The target was an acylphosphatase from Roseibium, a member of a family of small enzymes that hydrolyze acyl phosphates. The site lay across several of its strands and neighboring loops, and the binder was a nanobody, numbered here sequentially along its chain.

Target sequence: MAEERAVHIMVMGRVQGVGYRKWLAKRASSLGLSGWARNLSDGAVEAVLSGPSATVKALLIAAREGPPNALVQEVKVIDEVPLVYGSFEVRETV

Starting nanobody: QVQLVESGGGLVRPGGSLRLSCAASGSISSFLYMGWYRQAPGKQRELVARIYLSGSTDYADSVKGRFTISRDNAKNAVYLQMNSLKPEDTAVYYCNAVALSPGGDDYWGQGTQVTVSS

Co-folded model of the target and the binder:
Amino acid sequence: MAEERAVHIMVMGRVQGVGYRKWLAKRASSLGLSGWARNLSDGAVEAVLSGPSATVKALLIAAREGPPNALVQEVKVIDEVPLVYGSFEVRETV
Amino acid sequence: QVQLVESGGGLVRPGGSLRLSCAASGSISSFLYMGWYRQAPGKQRELVARIYLSGSTDYADSVKGRFTISRDNAKNAVYLQMNSLKPEDTAVYYCNAVALSPGGDDYWGQGTQVTVSS
């Protein structure tokens, strides 16, 4: 059985107004990951990614590129966090 | 439903100290992080400090070295020790908590006034 993990991340750079949050959610959903993504008022995209460790790692790698219009400076893994379940959701900007 | 209860605000002279406290109550199972924001009249609310699940912290540049955030996990409470206070620190300070599940919901206290004046 594949080990599961959940990570709390911040994505920094030119990542708002370029469709990053929705791009991340679409990829996470297609990979069967749980969690959420949202924009923060300071310009970052915040997310929790939860699921099989290899799948989370694959999305973290892809997240460094983002959609075509993004300029990603950093994908920072803040913490390992408890697993979350269910569909991947897009949350409102805070 | 989560309630955040703040205490410790007040009036203090420049160079003085205050300690803010915030306790979470209600049925939240865990927080992703807790922290403090502040808002001065006519200004945007700004991050002061956060403490994450792991215990790692973020601080605004303007408060580094003067303010310390800490947490009591048993009480689901955070504290902000504010030393070497300046008039520029005058603001309403808001406790904030972000729940892990149901994912990203913010909870805010009502705010507590901190006034630093000579």

All structures and effects described here were obtained by computation and not by experiment. Each variant was compared with the parent sequence, the best design up to that point.

The first variant, V98->T + L100->M + G103->A, altered CDR3. V98 grazed target R38, L100 packed against target P82, and the G103 backbone hydrogen-bonded to target R91. Our calculations indicated that the changes were roughly neutral toward complex formation, so the parent was retained. M100 and A103 preserved the old contacts. T98 gained a hydrogen bond to target R38 while the binder's G104 backbone lost one, and these effects may have cancelled.

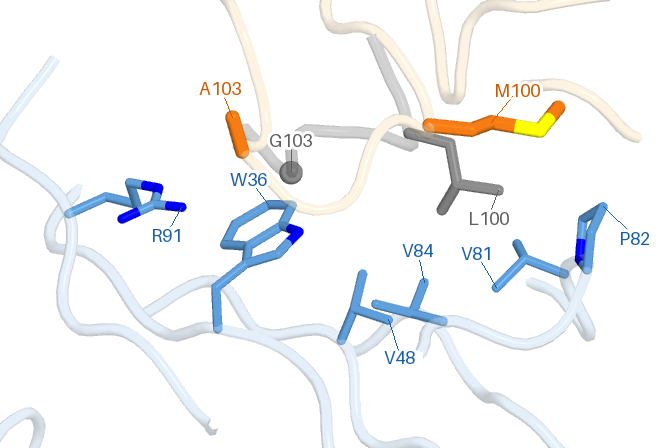
L100->M and G103->A near target P82 and R91, with old side chains in gray, new ones in orange and target residues in blue. The close-ups each come from a single predicted structure, whose polar contacts are dashed; the text follows the consensus of the predictions, so the two can differ.

Y33->F + S56->W involved CDR1 and CDR2. Y33 packed against target H8 and E46 and hydrogen-bonded to target R38 and E46, whereas S56 only brushed target D79. The variant was predicted to lose much of its affinity, and no reliable complex emerged. Phenylalanine lacks the hydroxyl that suits those charged partners, a plausible cause, although the bulky tryptophan may also have interfered.

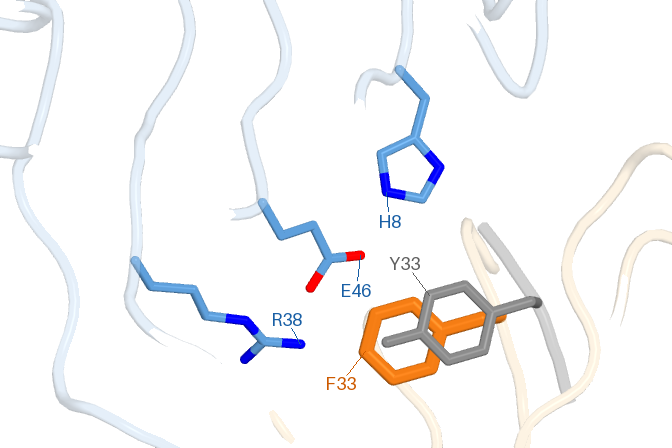
Y33->F beside target H8, R38 and E46.

In L53->Y + S54->G, both CDR2 residues originally made backbone hydrogen bonds to target D79. L53 also lay against target V81, and the S54 side chain bonded to D79. Predicted binding improved, and this variant became the parent sequence. Y53 covered target V81 and P82, while G54 kept its backbone bond. The broader ring may have outweighed the loss of the other bonds to D79 and of D106 packing on target V94.

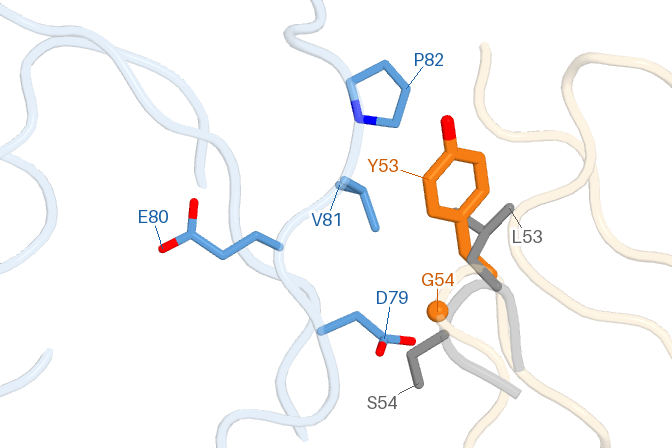
L53->Y and S54->G along target D79, E80, V81 and P82.

L32->N + D106->F replaced a CDR1 leucine nestled among target H8, W36, V48 and V81, and a CDR3 aspartate that now formed salt bridges with target R38 and R91. The changes sharply weakened predicted affinity, leaving no dependable binding orientation. Either could have been responsible, since one put a polar amide into a largely nonpolar patch and the other removed the charge facing the arginines.

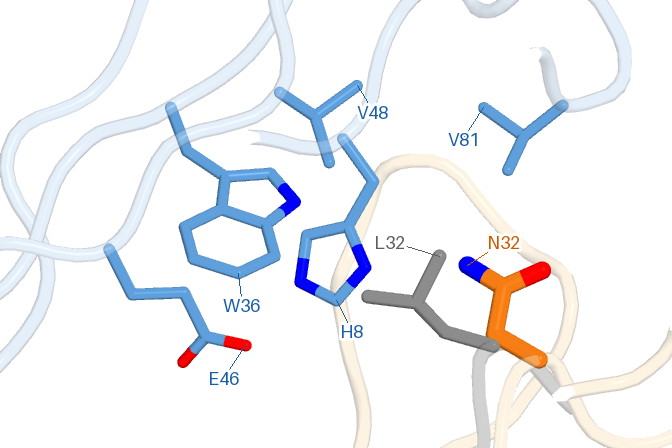
L32->N, overlaid on the parent's pose, among target H8, W36, V48 and V81.

Next came Y53->P + L100->G + P102->R. Y53 and L100 both rested on target V81 and P82, while P102 had no persistent contact. Calculations indicated that this combination strongly disfavored complex formation, and the nanobody could not be placed with confidence. Shrinking both side chains probably uncovered the same hydrophobic surface, and moving a proline from one loop to another may have distorted both.

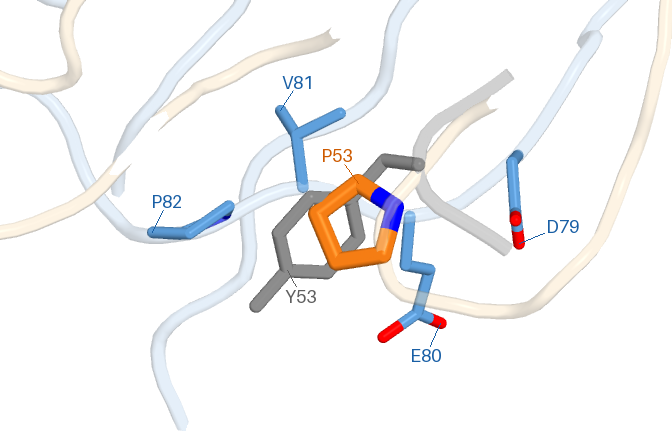
Y53->P next to target D79, E80, V81 and P82.

In G54->W + G104->N + D106->I, the backbones of G54 and G104 had bonded to target D79 and R91, respectively, and D106 had paired with target R38 and R91. This variant was expected to lose affinity heavily, and its docking was uncertain. The acidic partner of the arginines was again missing. Glycine also permits backbone angles that other residues resist, so any of the changes could have contributed.

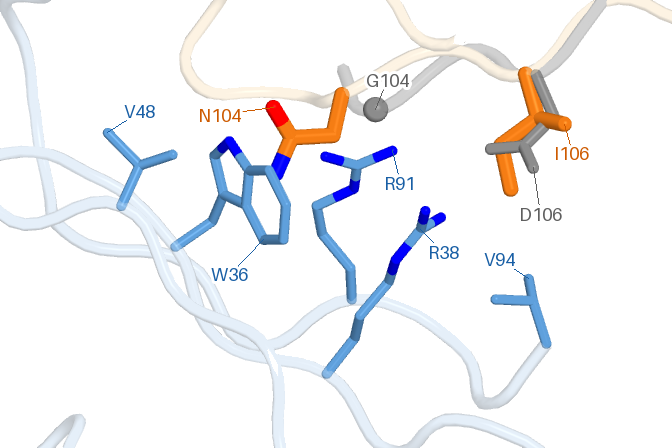
G104->N and D106->I, overlaid on the parent's pose, near target R38, R91 and V94.

G103->K + D106->E changed a glycine that lightly touched target E89 and R91, along with the same salt-bridging aspartate. Modelled binding improved greatly, and both changes entered the parent sequence. K103 packed against target E89 and made a backbone hydrogen bond to R91, while E106 formed a salt bridge with R38 alone. Glutamate kept the charge with a longer reach, and lysine added a positive side chain near an acidic one. Both seemed suitable, but their contributions were not separated.

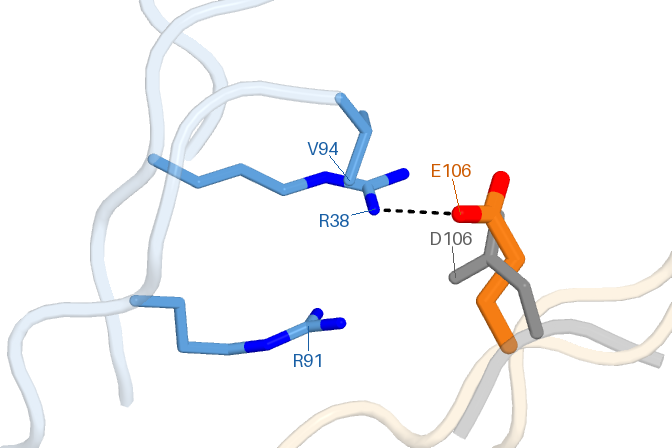
D106->E beside target R38, R91 and V94.

S101->V + P102->G altered the middle of CDR3. S101 skimmed target W36 and V84, and P102 made glancing contact with target G35, W36, V84, Y85 and E89. The pair markedly reduced predicted affinity. V101 still brushed V84, and G102 brushed only W36. Such light contacts hardly explained so large an effect, and a change in loop shape was only a possibility.

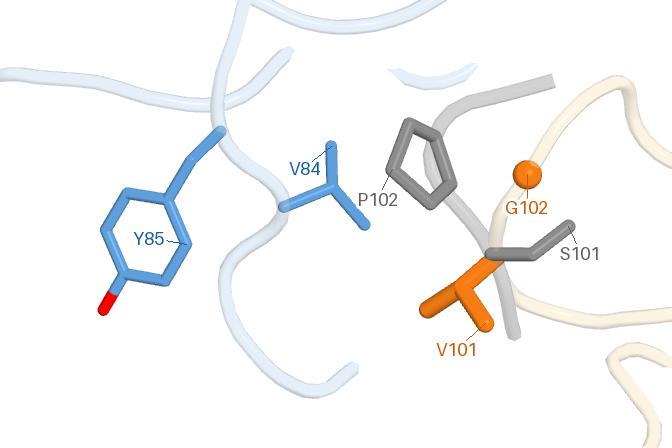
S101->V and P102->G near target V84 and Y85.

L32->Y + Y33->D replaced the leucine against target H8, W36, V48 and V81 and the tyrosine bonded to target R38 and E46. By our calculations, complex formation was strongly disfavored, and no credible arrangement was found. Tyrosine may have been too large for the leucine's place, while aspartate removed a ring and brought negative charge toward target E46.

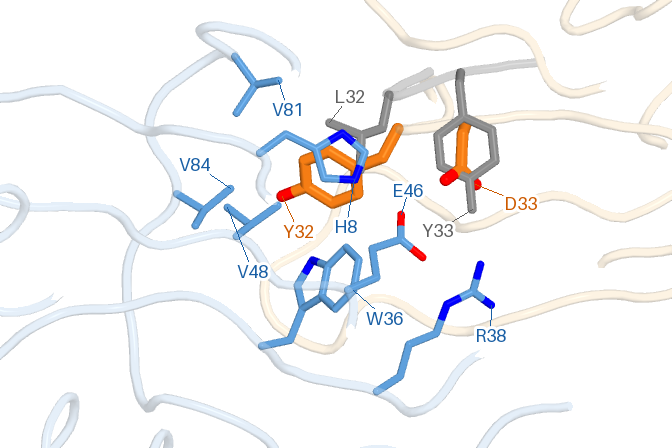
L32->Y and Y33->D facing target H8, W36, R38, E46, V48 and V81.

In S30->I + P102->G + D105->G, S30 of CDR1 had no lasting contact, P102 made the glancing contacts just described, and D105 grazed target R91. The variant was predicted to gain affinity and was adopted as the parent. I30 packed on target P82, and both glycines lightly touched R91. K103 lost its backbone bond to R91, but L100 gained one to target W36 and added packing on target V48 and V84. A more flexible CDR3 may have let that leucine settle in. P102->G had now appeared in variants with opposite outcomes, so its effect seemed to depend on the accompanying changes.

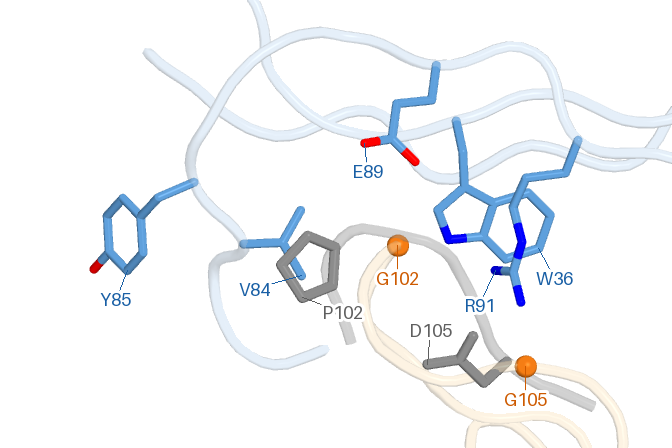
P102->G and D105->G near target W36, V84, E89 and R91.

Y53->G + G104->D exchanged the ring lying on target V81 and P82, and a glycine that by now had no stable contact. Predicted binding deteriorated relative to the parent. Neither new residue engaged the target, I30 left target P82, and L100 left target V48. New packing by V98, S101 and K103 evidently did not compensate, suggesting that the tyrosine helped organize the surrounding hydrophobic contacts.

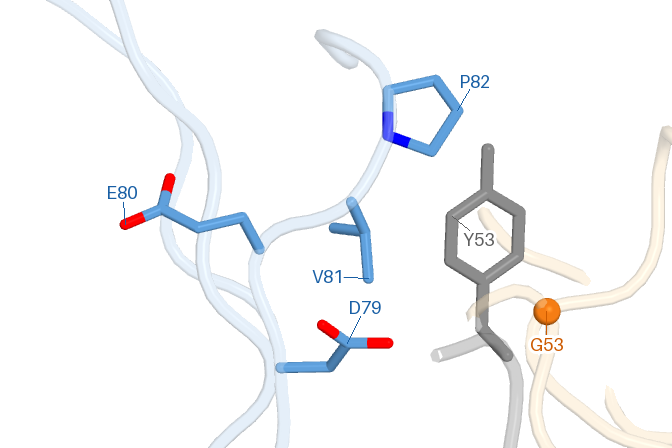
Y53->G alongside target D79, E80, V81 and P82.

Y52->H + Y53->K + G104->P replaced that same ring and glycine, together with Y52, which packed on target H8 and I78. These changes severely weakened computed affinity and gave no trustworthy complex. More polar side chains probably suited the nonpolar surfaces poorly, though proline could also have strained CDR3.

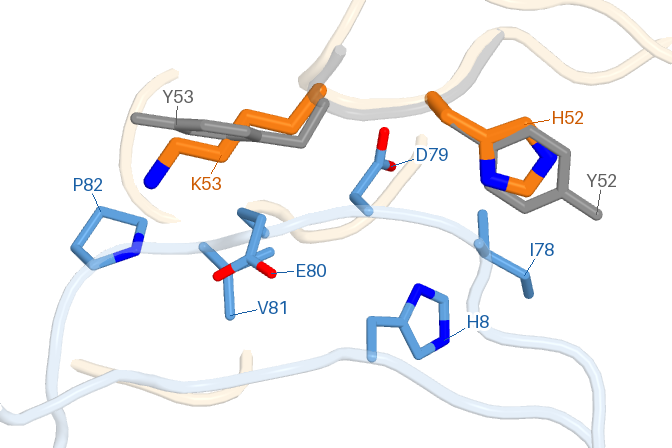
Y52->H and Y53->K, overlaid on the parent's pose, near target H8, I78, V81 and P82.

In L32->T + G102->R, the leucine had contacted target H8, W36, V48 and V81, and the glycine had just reached target R91. The calculations weighed heavily against complex formation, and the binding orientation was unresolved. Threonine was likely too short and polar to replace leucine, and the new arginine may have been repelled by target R91.

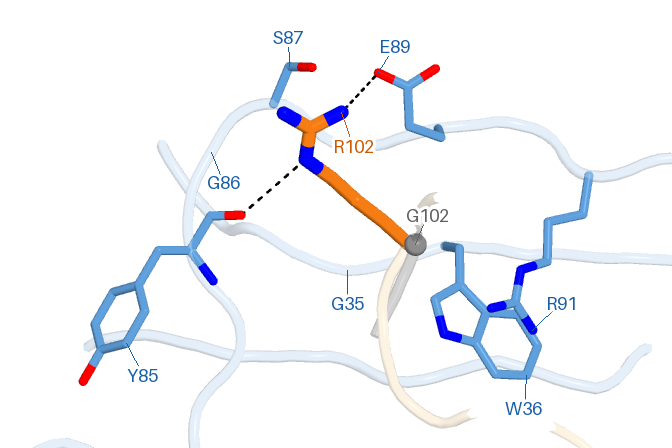
G102->R near target W36, Y85, E89 and R91.

Y33->V + Y52->F altered both tyrosines flanking target H8. Y33 also bonded to target R38 and E46, and Y52 also touched target I78. A large loss of affinity was predicted, with no well-defined complex. Valine offered neither ring nor hydroxyl, making it the likelier cause, but the milder change at position 52 was not tested alone.

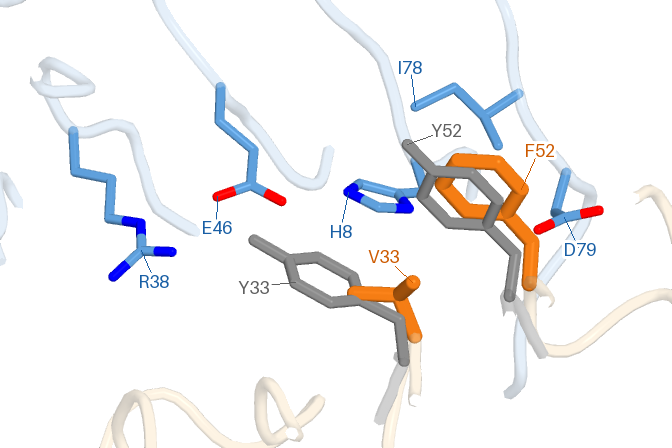
Y33->V and Y52->F around target H8, R38, E46 and I78.

I30->L + L32->V + E106->W changed the isoleucine on target P82, the leucine among target H8, W36, V48 and V81, and the glutamate that paired with target R38 and packed on V94. Modelled binding fell far below that of the parent. L30 still reached P82, but V32 packed only on H8, and W106 lay against R38 and V94 without a salt bridge. Y33 also lost its bond to target R38, and L100 its packing on target V48. Despite new contacts from V98 and S101, hydrophobic character apparently could not substitute for side-chain reach or charge.

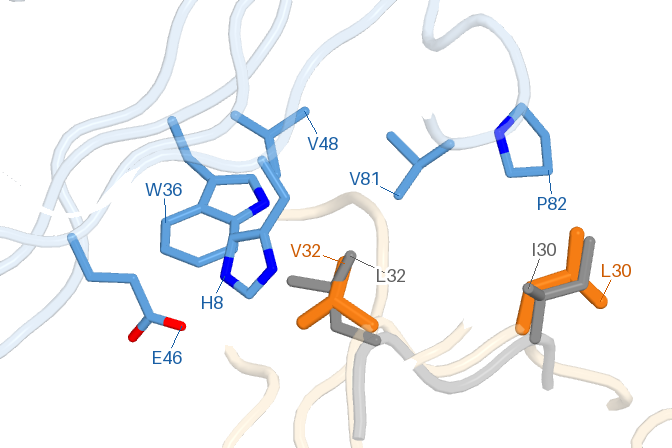
I30->L and L32->V near target H8, W36, V48, V81 and P82.

R50->L + G104->Q replaced a CDR2 arginine that grazed target M10 and a glycine with no consistent contact. The changes lowered predicted affinity and were not kept. Neither new side chain engaged the target. E106 lost its packing on target V94, while S101 and K103 gained packing on target V84 and E89. These shifts did not clearly explain the result.

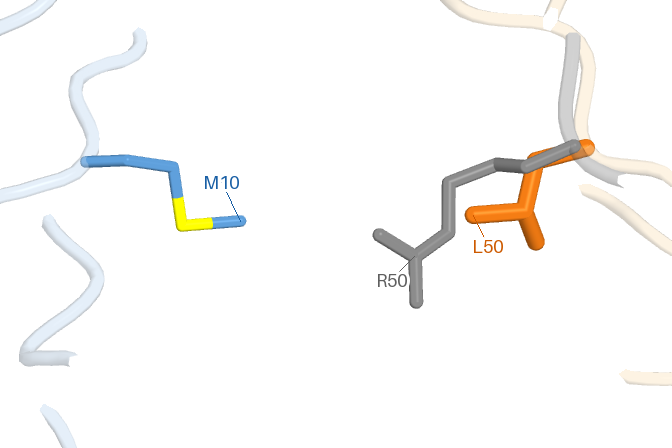
R50->L near target M10.

The best design overall therefore carried S30->I + L53->Y + S54->G + P102->G + G103->K + D105->G + D106->E. Its interface was modelled with confidence, and it was predicted to bind far better than the starting nanobody.

Final sequence: QVQLVESGGGLVRPGGSLRLSCAASGSISIFLYMGWYRQAPGKQRELVARIYYGGSTDYADSVKGRFTISRDNAKNAVYLQMNSLKPEDTAVYYCNAVALSGKGGEYWGQGTQVTVSS

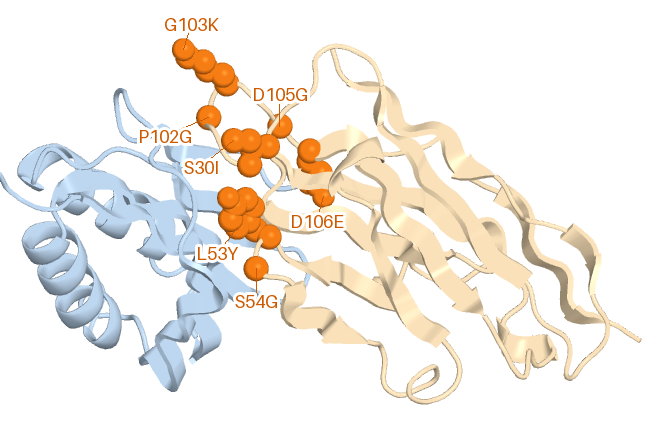
The final complex, with the target in pale blue, the binder in pale orange and side chains differing from the start as orange spheres.

Taken together, the predictions favored a hydrophobic center bordered by matched polar groups. Binder L32 covered target H8, W36, V48 and V81, while I30, Y53 and L100 gathered around target P82, and Y52 lay on target H8 and I78. At the polar edge, they favored tyrosine at binder position 33, bonding to target R38 and E46, and an acidic residue at 106, with glutamate in the best design. Backbone hydrogen bonds from G54, L100 and S101 to target D79, W36 and R91, respectively, completed the interface.

Because changes always came in groups, these preferences remained inferences. The predictions argued against smaller, polar or much bulkier residues at binder position 32, against replacing Y33, against glycine, proline or lysine at 53, and against trading the negative charge at 106 for hydrophobic bulk.